# Mutation review of a minibinder against ribonuclease H

The target is ribonuclease H from Cyanophyceae.

Target sequence: MTKIQSSDLSPNPTKITTIYTDGACSGNPGAGGWGVVINFSDGSRRELRGRKAFTTNNQMELEGAIAGLRFWQELDPDQSVKLFTDSKYVIDGITKWIKGWKQNNWRTASKQPVKNQELWQILDQLNSAKVSWHWVQGHSGDQDNERCDAIARDQISRL

Starting binder: QLSQDERIRRYAAWVERQRRLAEQGRKPEASFRSSPEYRPPNGKPPEALRVPLSAAFWRGLEVDDVRAARQ

Predicted complex (target, then binder):
């Protein structure tokens, strides 16, 4: 049985409010990384990060979103959350294209397999009506988006 | 319930254990909420999240623990 200190308890639990994600890849395919910034209702922040030696930019964008939503699902799934990304691929896929992909057994109109199907299926399972999806313009001065980009590029440098 | 810092610390520990499992060639777990690191609120466990991720995903993932970095 794990002992619990009084500092480990909170009468007013802090909730996740926003998630920012970004992915980067040096070459496409090539060395990739992603970064996530999680903001909480008390103004605190946490970061997630990941890297992969051989990947694509779109895969890193998806993996960042997956990591962010998994963090939220495991900690605060009843709290509405806003997810921000500069990836039109992620935004359009999860908000528009995925309904058609599921109806067409994950094939395109030309009957080819949908690229990144496994990652899309994971993201879809983590998504819910509690998540709102927001596009941000990359490299436009948004502090959290720029931090995610910096994390992603640092992860690439560690490969 | 548990403080934000303690909840995050437990999640980070679980993630690190997933990394070790992946490095050992063992199957990562599917859910933090069914793990020893998790403490359910009010003693009632929530439904486990069953979205397995690949070993490669876990090998690369880190959760930044700001309190640990300051110490």
């Amino acid at each position: 049985m794990t002992k619990i200190q009084s500092s480990d308890l909170s009468p007013n639990p802090t909730k996740i409010t926003t998630i920012y994600t970004d992915g980067a890849c040096s070459g496409n395919p090539g060395a990739g990384g992603w970064g996530v910034v999680i903001n909480f209702s008390d103004g605190s922040r946490r970061e997630l990060r990941g890297r992969k030696a051989f990947t694509t930019n779109n895969q890193m964008e998806l993996e960042g979103a997956i990591a962010g939503l998994r963090f939220w699902q495991e900690l605060d799934p009843d709290q509405s959350v806003k997810l921000f990304t500069d990836s039109k691929y992620v935004i359009d896929g999860i908000t528009k294209w995925i309904k058609g992909w599921k109806q067409n057994n994950w094939r395109t109109a030309s009957k080819q397999p949908v690229k990144n199907q496994e990652l899309w299926q994971i993201l879809d399972q983590l998504n819910s009506a509690k998540v709102s999806w927001h596009w941000v313009q990359g490299h436009s001065g948004d502090q959290d988006n720029e931090r995610c980009d910096a994390i992603a590029r640092d992860q690439i440098s560690r490969l | 319930q548990l403080s934000q810092d303690e909840r995050i610390r437990r999640y980070a520990a679980w993630v690190e254990r997933q990394r070790r499992l992946a490095e050992q060639g063992r199957k990562p777990e599917a859910s933090f909420r069914s793990s020893p690191e998790y403490r359910p609120p009010n003693g009632k466990p929530p439904e486990a999240l069953r979205v397995p991720l690949s070993a490669a995903f876990w090998r690369g993932l880190e959760v930044d623990d700001v309190r640990a970095a300051r110490q």

All structures and binding effects described here are computed predictions, not measurements.

## The central loop, helices and N-terminus

The Pro46Ala variant is predicted to bind better and becomes the current lead. Neither side chain at this binder loop position makes steady target contact, so there is no direct explanation. Elsewhere, binder Glu62 gains a salt bridge with target Arg49, and binder Gln4 shifts its hydrogen bond from target Ser44 to the Thr14 backbone.

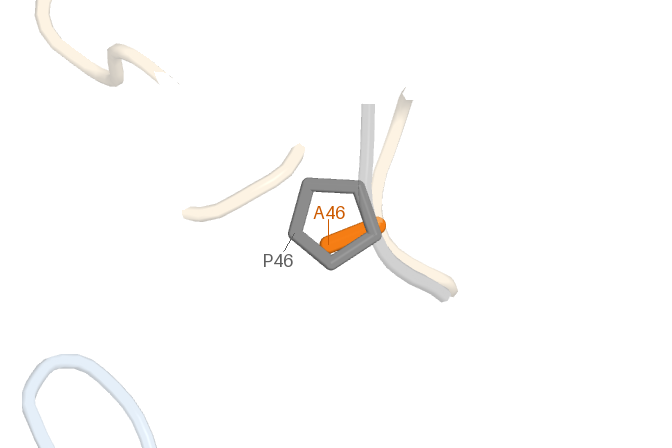
Pro46Ala, with the old side chain gray and the new one orange; target residues, blue in these close-ups, are too distant to appear. These views use one predicted model apiece and draw its polar contacts as dashes; the text counts only contacts that most of the models share.

Should Arg10His/Phe57Trp be adopted, the predicted grip is far weaker, so the lead stands. In the binder's first helix, His10 loses arginine's hydrogen bond to the target Lys3 backbone. In the second, Trp57 keeps phenylalanine's packing on target Glu63 and Ala67 and adds a hydrogen bond to Glu63, but loses Ile66. The larger ring may fit poorly, though either mutation could be responsible.

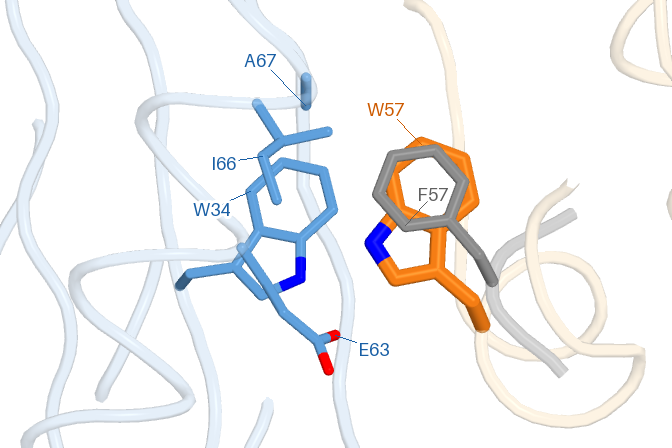
Phe57Trp with target Trp34, Glu63, Ile66 and Ala67.

Leu2Ile/Glu6Asp leaves the modelled binder about as sticky as the lead and is not kept. Near the binder's N-terminus, Leu2 rests on target Ile4, while Glu6 lies against the like-charged target Asp8. Neither replacement makes steady contact, so these interactions may matter little, or lost packing may offset relieved repulsion.

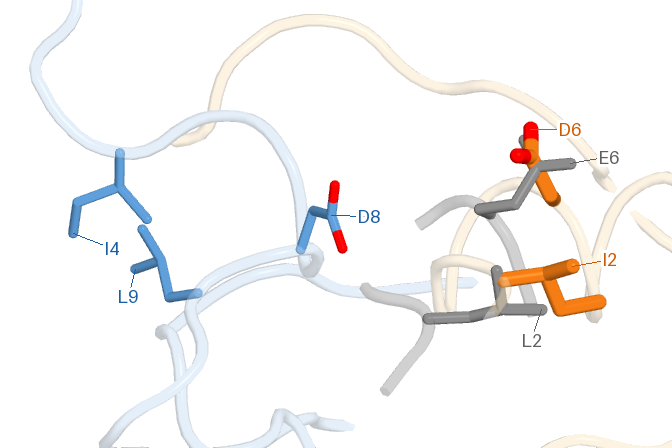
Leu2Ile/Glu6Asp with target Ile4, Asp8 and Leu9.

## The loops flanking the second helix and strand

The Leu49Arg variant is predicted to bind far worse and is dropped. Binder Leu49, in the central loop, packs against target Gln73, Glu74 and Leu126. Arginine hydrogen-bonds to Gln73 and the Gln125 backbone but leaves Glu74 and Leu126. The new polar contacts apparently cannot replace leucine's nonpolar fit.

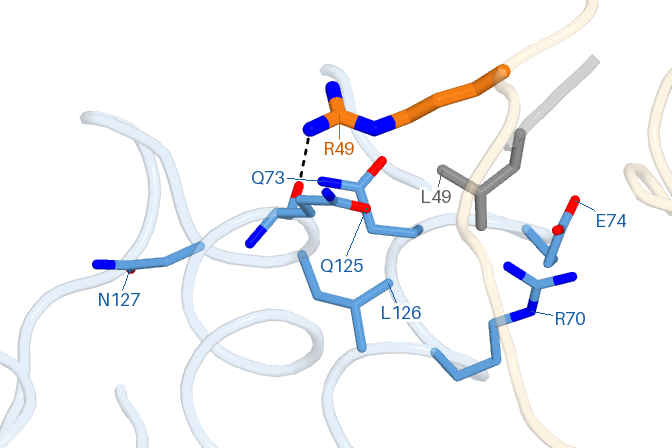
Leu49Arg with target Gln73, Glu74, Gln125 and Leu126.

With Val66Thr, the target is predicted to be held more tightly, and the mutation joins the lead. In the binder's C-terminal tail, valine only grazes target Arg46, and threonine grazes Arg45 and Arg46. Neighboring binder Asp65 gains a backbone hydrogen bond to Arg46, so the benefit may come from how the tail settles.

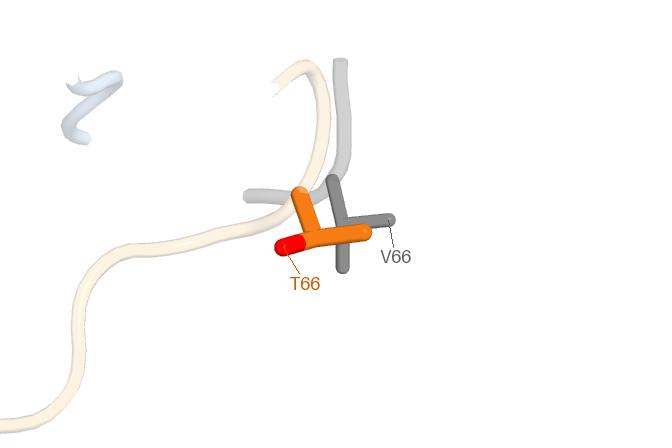
Val66Thr, with no target residue near enough to be drawn.

Leu49Ser renders the modelled binder less sticky and is set aside. Binder Leu49 covers target Arg70, Gln73, Glu74 and Leu126 in the current lead, whereas serine only brushes Arg70 and Glu74. Binder Val51 also loses its packing on target Ile122. Since both long and short polar replacements fare worse, this site probably needs hydrophobic bulk.

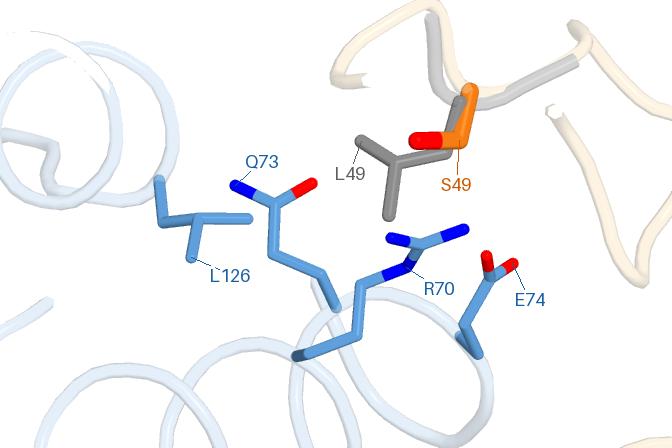
Leu49Ser with target Arg70, Gln73, Glu74 and Leu126.

## The first helix, strand and tail

The Asp5Leu/Arg7Gln variant binds worse in the prediction and is dropped. Both mutations remove charges from the binder's first helix. Leu5 cannot form aspartate's salt bridge with target Arg46, and Gln7 still packs on target Leu75 but loses arginine's hydrogen bond to its backbone. The link from binder Asp65 to Arg46 also goes, as does the salt bridge from binder Glu62 to target Arg49. The cost cannot be assigned to either mutation alone.

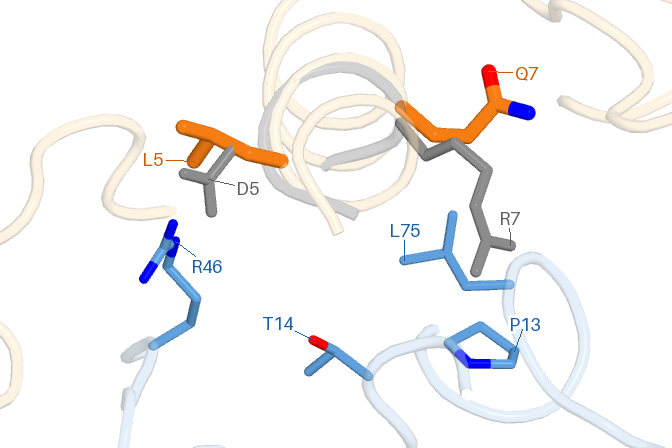
Asp5Leu/Arg7Gln with target Pro13, Thr14, Arg46 and Leu75.

Should Leu61Ala/Ala69Leu be adopted, a tighter hold is expected, and the pair enters the lead. On the binder's strand, Ala61 packs against target Trp34 as leucine does, suggesting that a methyl group suffices. In the tail, Leu69 reaches target Ser44, where alanine makes no steady contact. Farther away, target Asp76 gains a hydrogen bond from binder Gln4 and a salt bridge from binder Arg7. The credit belongs to the pair.

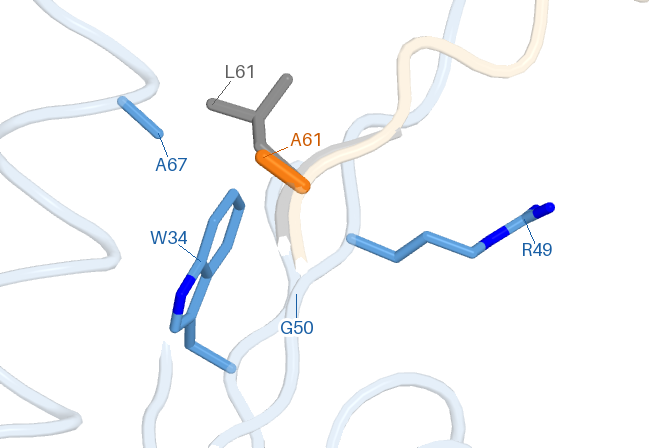
Leu61Ala with target Trp34, Arg49, Gly50 and Ala67.

Arg70Gln makes the binder no more or less sticky in the model, and the lead is unchanged. Glutamine at this binder tail position gives up the salt bridge to target Asp144 but retains packing on target Asn39 and backbone pairing with Gly43. The charge appears dispensable.

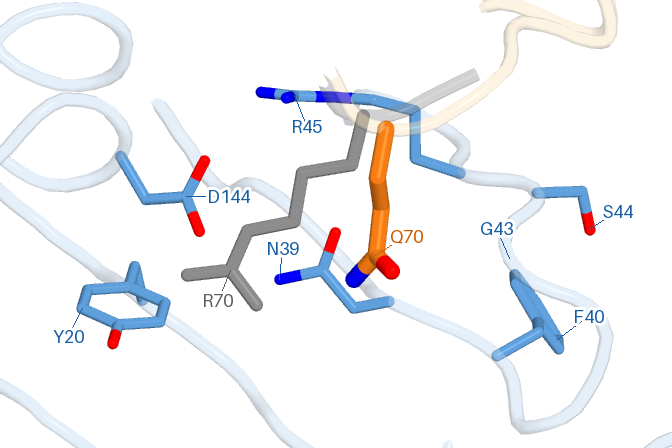
Arg70Gln with target Asn39, Gly43 and Asp144.

The Val63His variant is predicted to bind worse and is not kept. Both side chains pack on target Leu48 from the binder's strand, but with histidine, binder Ala61, Glu62 and Arg67 lose their respective interactions with target Trp34, Arg49 and Asp42. A larger, more polar ring may unsettle the strand, whose shape suits a β-branched valine.

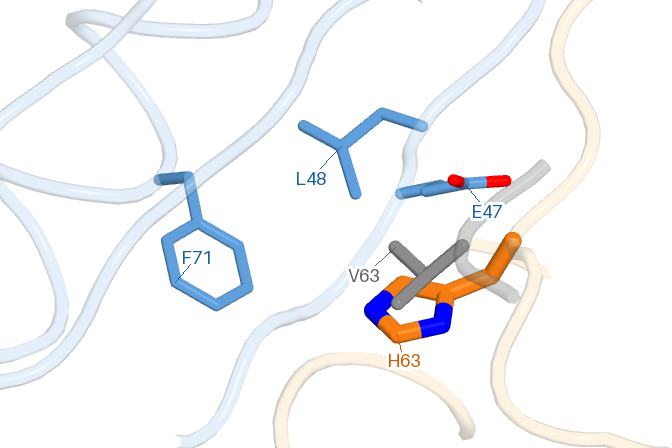
Val63His with target Glu47, Leu48 and Phe71.

## The central loop and the chain ends

With Val51His, the computed hold is weaker, so valine stays. Binder Val51 packs against target Ile122, Gln125 and Leu126, with its backbone hydrogen-bonded to target Arg70. Histidine loses Leu126 and moves the backbone bond to Gln125. Binder Phe57 also leaves target Ile66, and the links to target Asp76 disappear. This largely hydrophobic patch seems to suit a compact aliphatic residue.

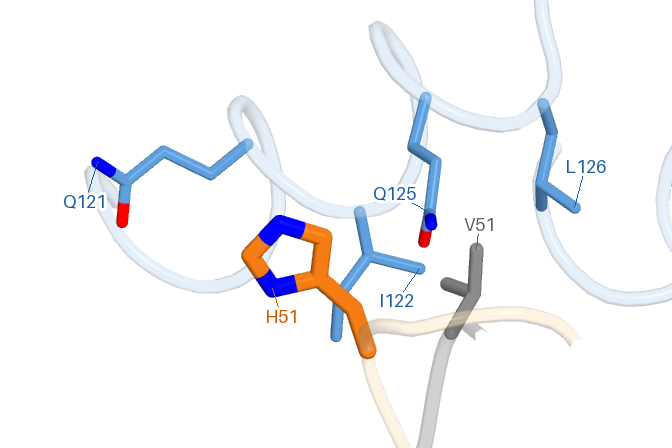
Val51His with target Gln121, Ile122, Gln125 and Leu126.

Ala30Arg leaves the predicted stickiness about the same and is not adopted. This binder loop residue hydrogen-bonds to target Arg70 through its backbone, which arginine does equally well. The longer side chain finds no partner of its own.

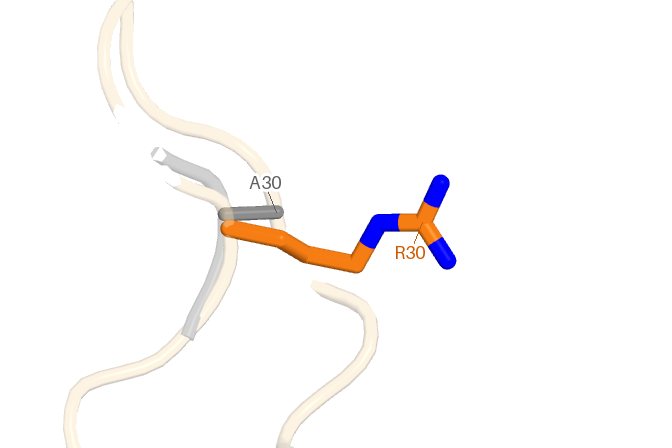
Ala30Arg, with no target residue close enough to show.

The Gln71Glu variant brings no clear predicted gain or loss, and the lead stands. The binder's terminal glutamine only skims target Gln143, and glutamate makes no steady contact, so there is probably little here to lose.

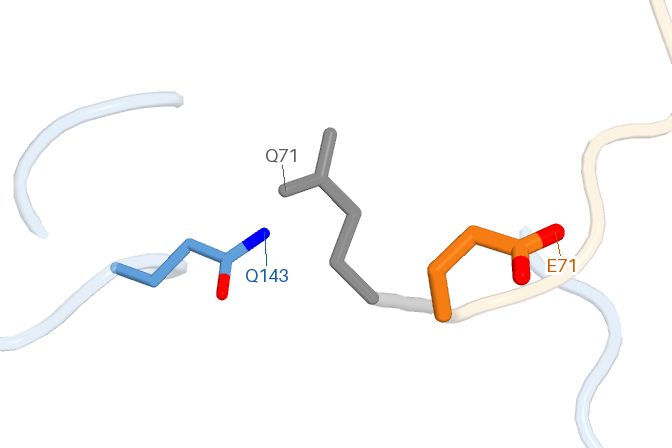
Gln71Glu with target Gln143.

Should Ser31Tyr be adopted, the target is expected to be held more weakly, so serine remains. Either residue in this binder loop makes only glancing contact with target Arg70 and Glu74, which does not explain the decline. Binder Gln4 and Arg7 both lose target Asp76, hinting at an indirect effect on the first helix.

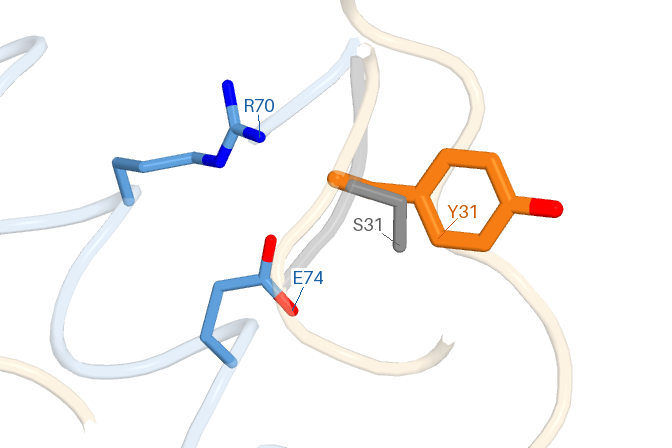
Ser31Tyr with target Arg70 and Glu74.

Arg70Lys leaves the modelled binder about equally sticky and is not carried forward. Lysine in the binder's tail keeps the salt bridge to target Asp144 and the backbone pairing with Gly43, but loses packing on Asn39. Arginine, glutamine and lysine all share that backbone pairing, which may matter more than the side chain.

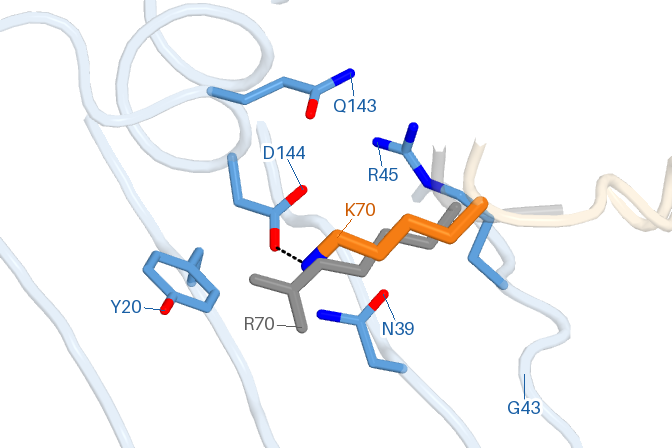
Arg70Lys with target Asn39, Gly43 and Asp144.

The Leu69Ile variant is predicted to bind about as well as the lead, which keeps leucine. Binder Leu69 packs on target Ser44, while isoleucine only brushes target Gly43, Ser44 and Arg45. Close packing at this tail position therefore seems optional.

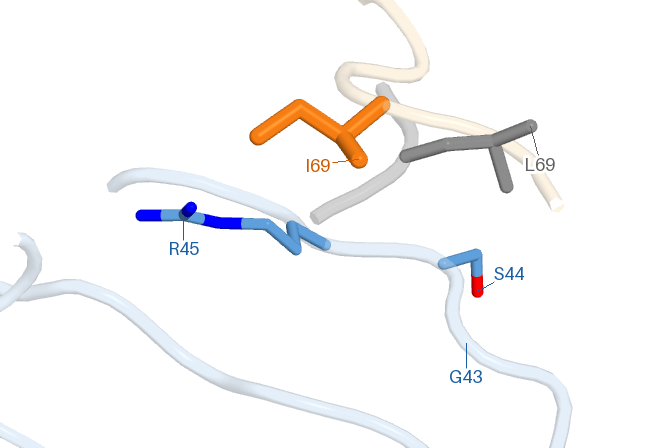
Leu69Ile with target Gly43, Ser44 and Arg45.

With Gln4Tyr/Arg33Asp, the predicted hold is far weaker, and the pair is dropped. In the binder's first helix, Tyr4 keeps glutamine's hydrogen bond to target Asp76 and packs more broadly, but loses the bond to the target Thr14 backbone. In the binder's loop, Asp33 forfeits arginine's salt bridge with target Glu74 and hydrogen bond to the Gln73 backbone. Binder Arg7 also loses Asp76. Reversing a charge near Glu74 is a plausible cause, but neither mutation is tested alone.

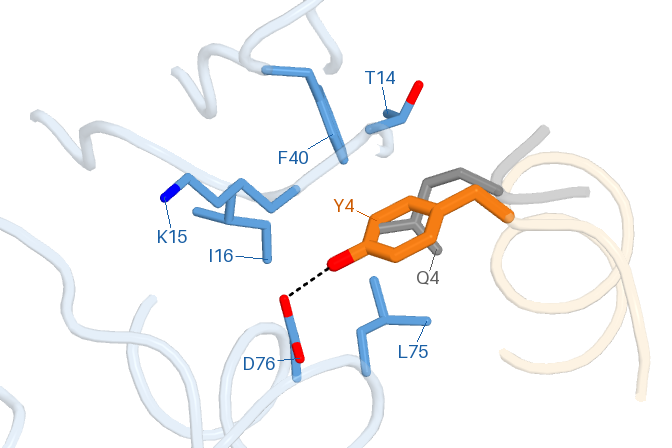
Gln4Tyr with target Thr14, Lys15, Phe40 and Asp76.

## The interface as a whole

The best design carries Pro46Ala/Leu61Ala/Val66Thr/Ala69Leu. It is predicted to bind far better than the starting binder, and its interface is modelled with confidence.

Final binder: QLSQDERIRRYAAWVERQRRLAEQGRKPEASFRSSPEYRPPNGKPAEALRVPLSAAFWRGAEVDDTRALRQ

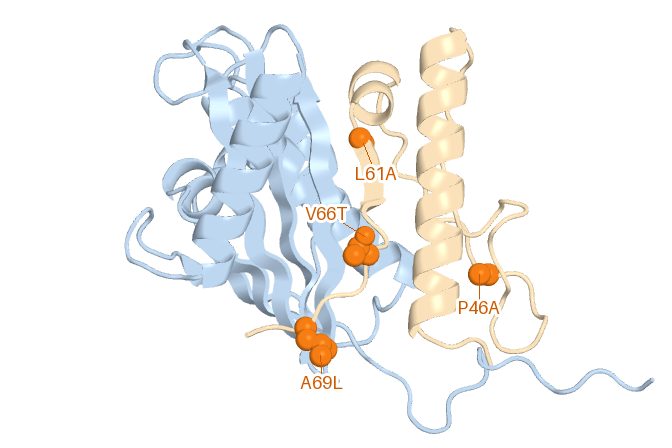
The final complex, with the target pale blue, the binder pale orange and side chains that differ from the start as orange spheres.

The predictions favor aliphatic residues against the target's helices, with binder Leu49 and Val51 meeting target Leu126, and binder Val51 and Leu53 meeting Ile122. Binder Phe57 covers target Trp34, Ile66 and Ala67, while binder Ile8 and Tyr11 pack on target Phe71, although these three binder positions are not tested individually.

Along the target's strand, the models favor backbone pairing from binder Glu62 and Asp64 to target Arg49 and Glu47, with compact nonpolar side chains at binder positions 61 and 63. Complementary charges surround this packing: binder Asp5 and Asp65 meet target Arg46, binder Glu62 and Asp64 meet target Arg49, binder Arg7 meets target Asp76, and binder Arg33 meets target Glu74. Binder Gln4 also hydrogen-bonds to Asp76, and weaker predicted binding repeatedly accompanies loss of the links to that residue.

The predictions argue against polar replacements at binder positions 49, 51 and 63 and tyrosine at 31. Less directly, because the evidence comes from paired mutations, they discourage tryptophan at 57 and removing the charges at 5, 7, 10 and 33. Binder positions 30 and 69 to 71 tolerate the substitutions tried, provided, it seems, that the backbone bonds from 30 and 70 stay in place.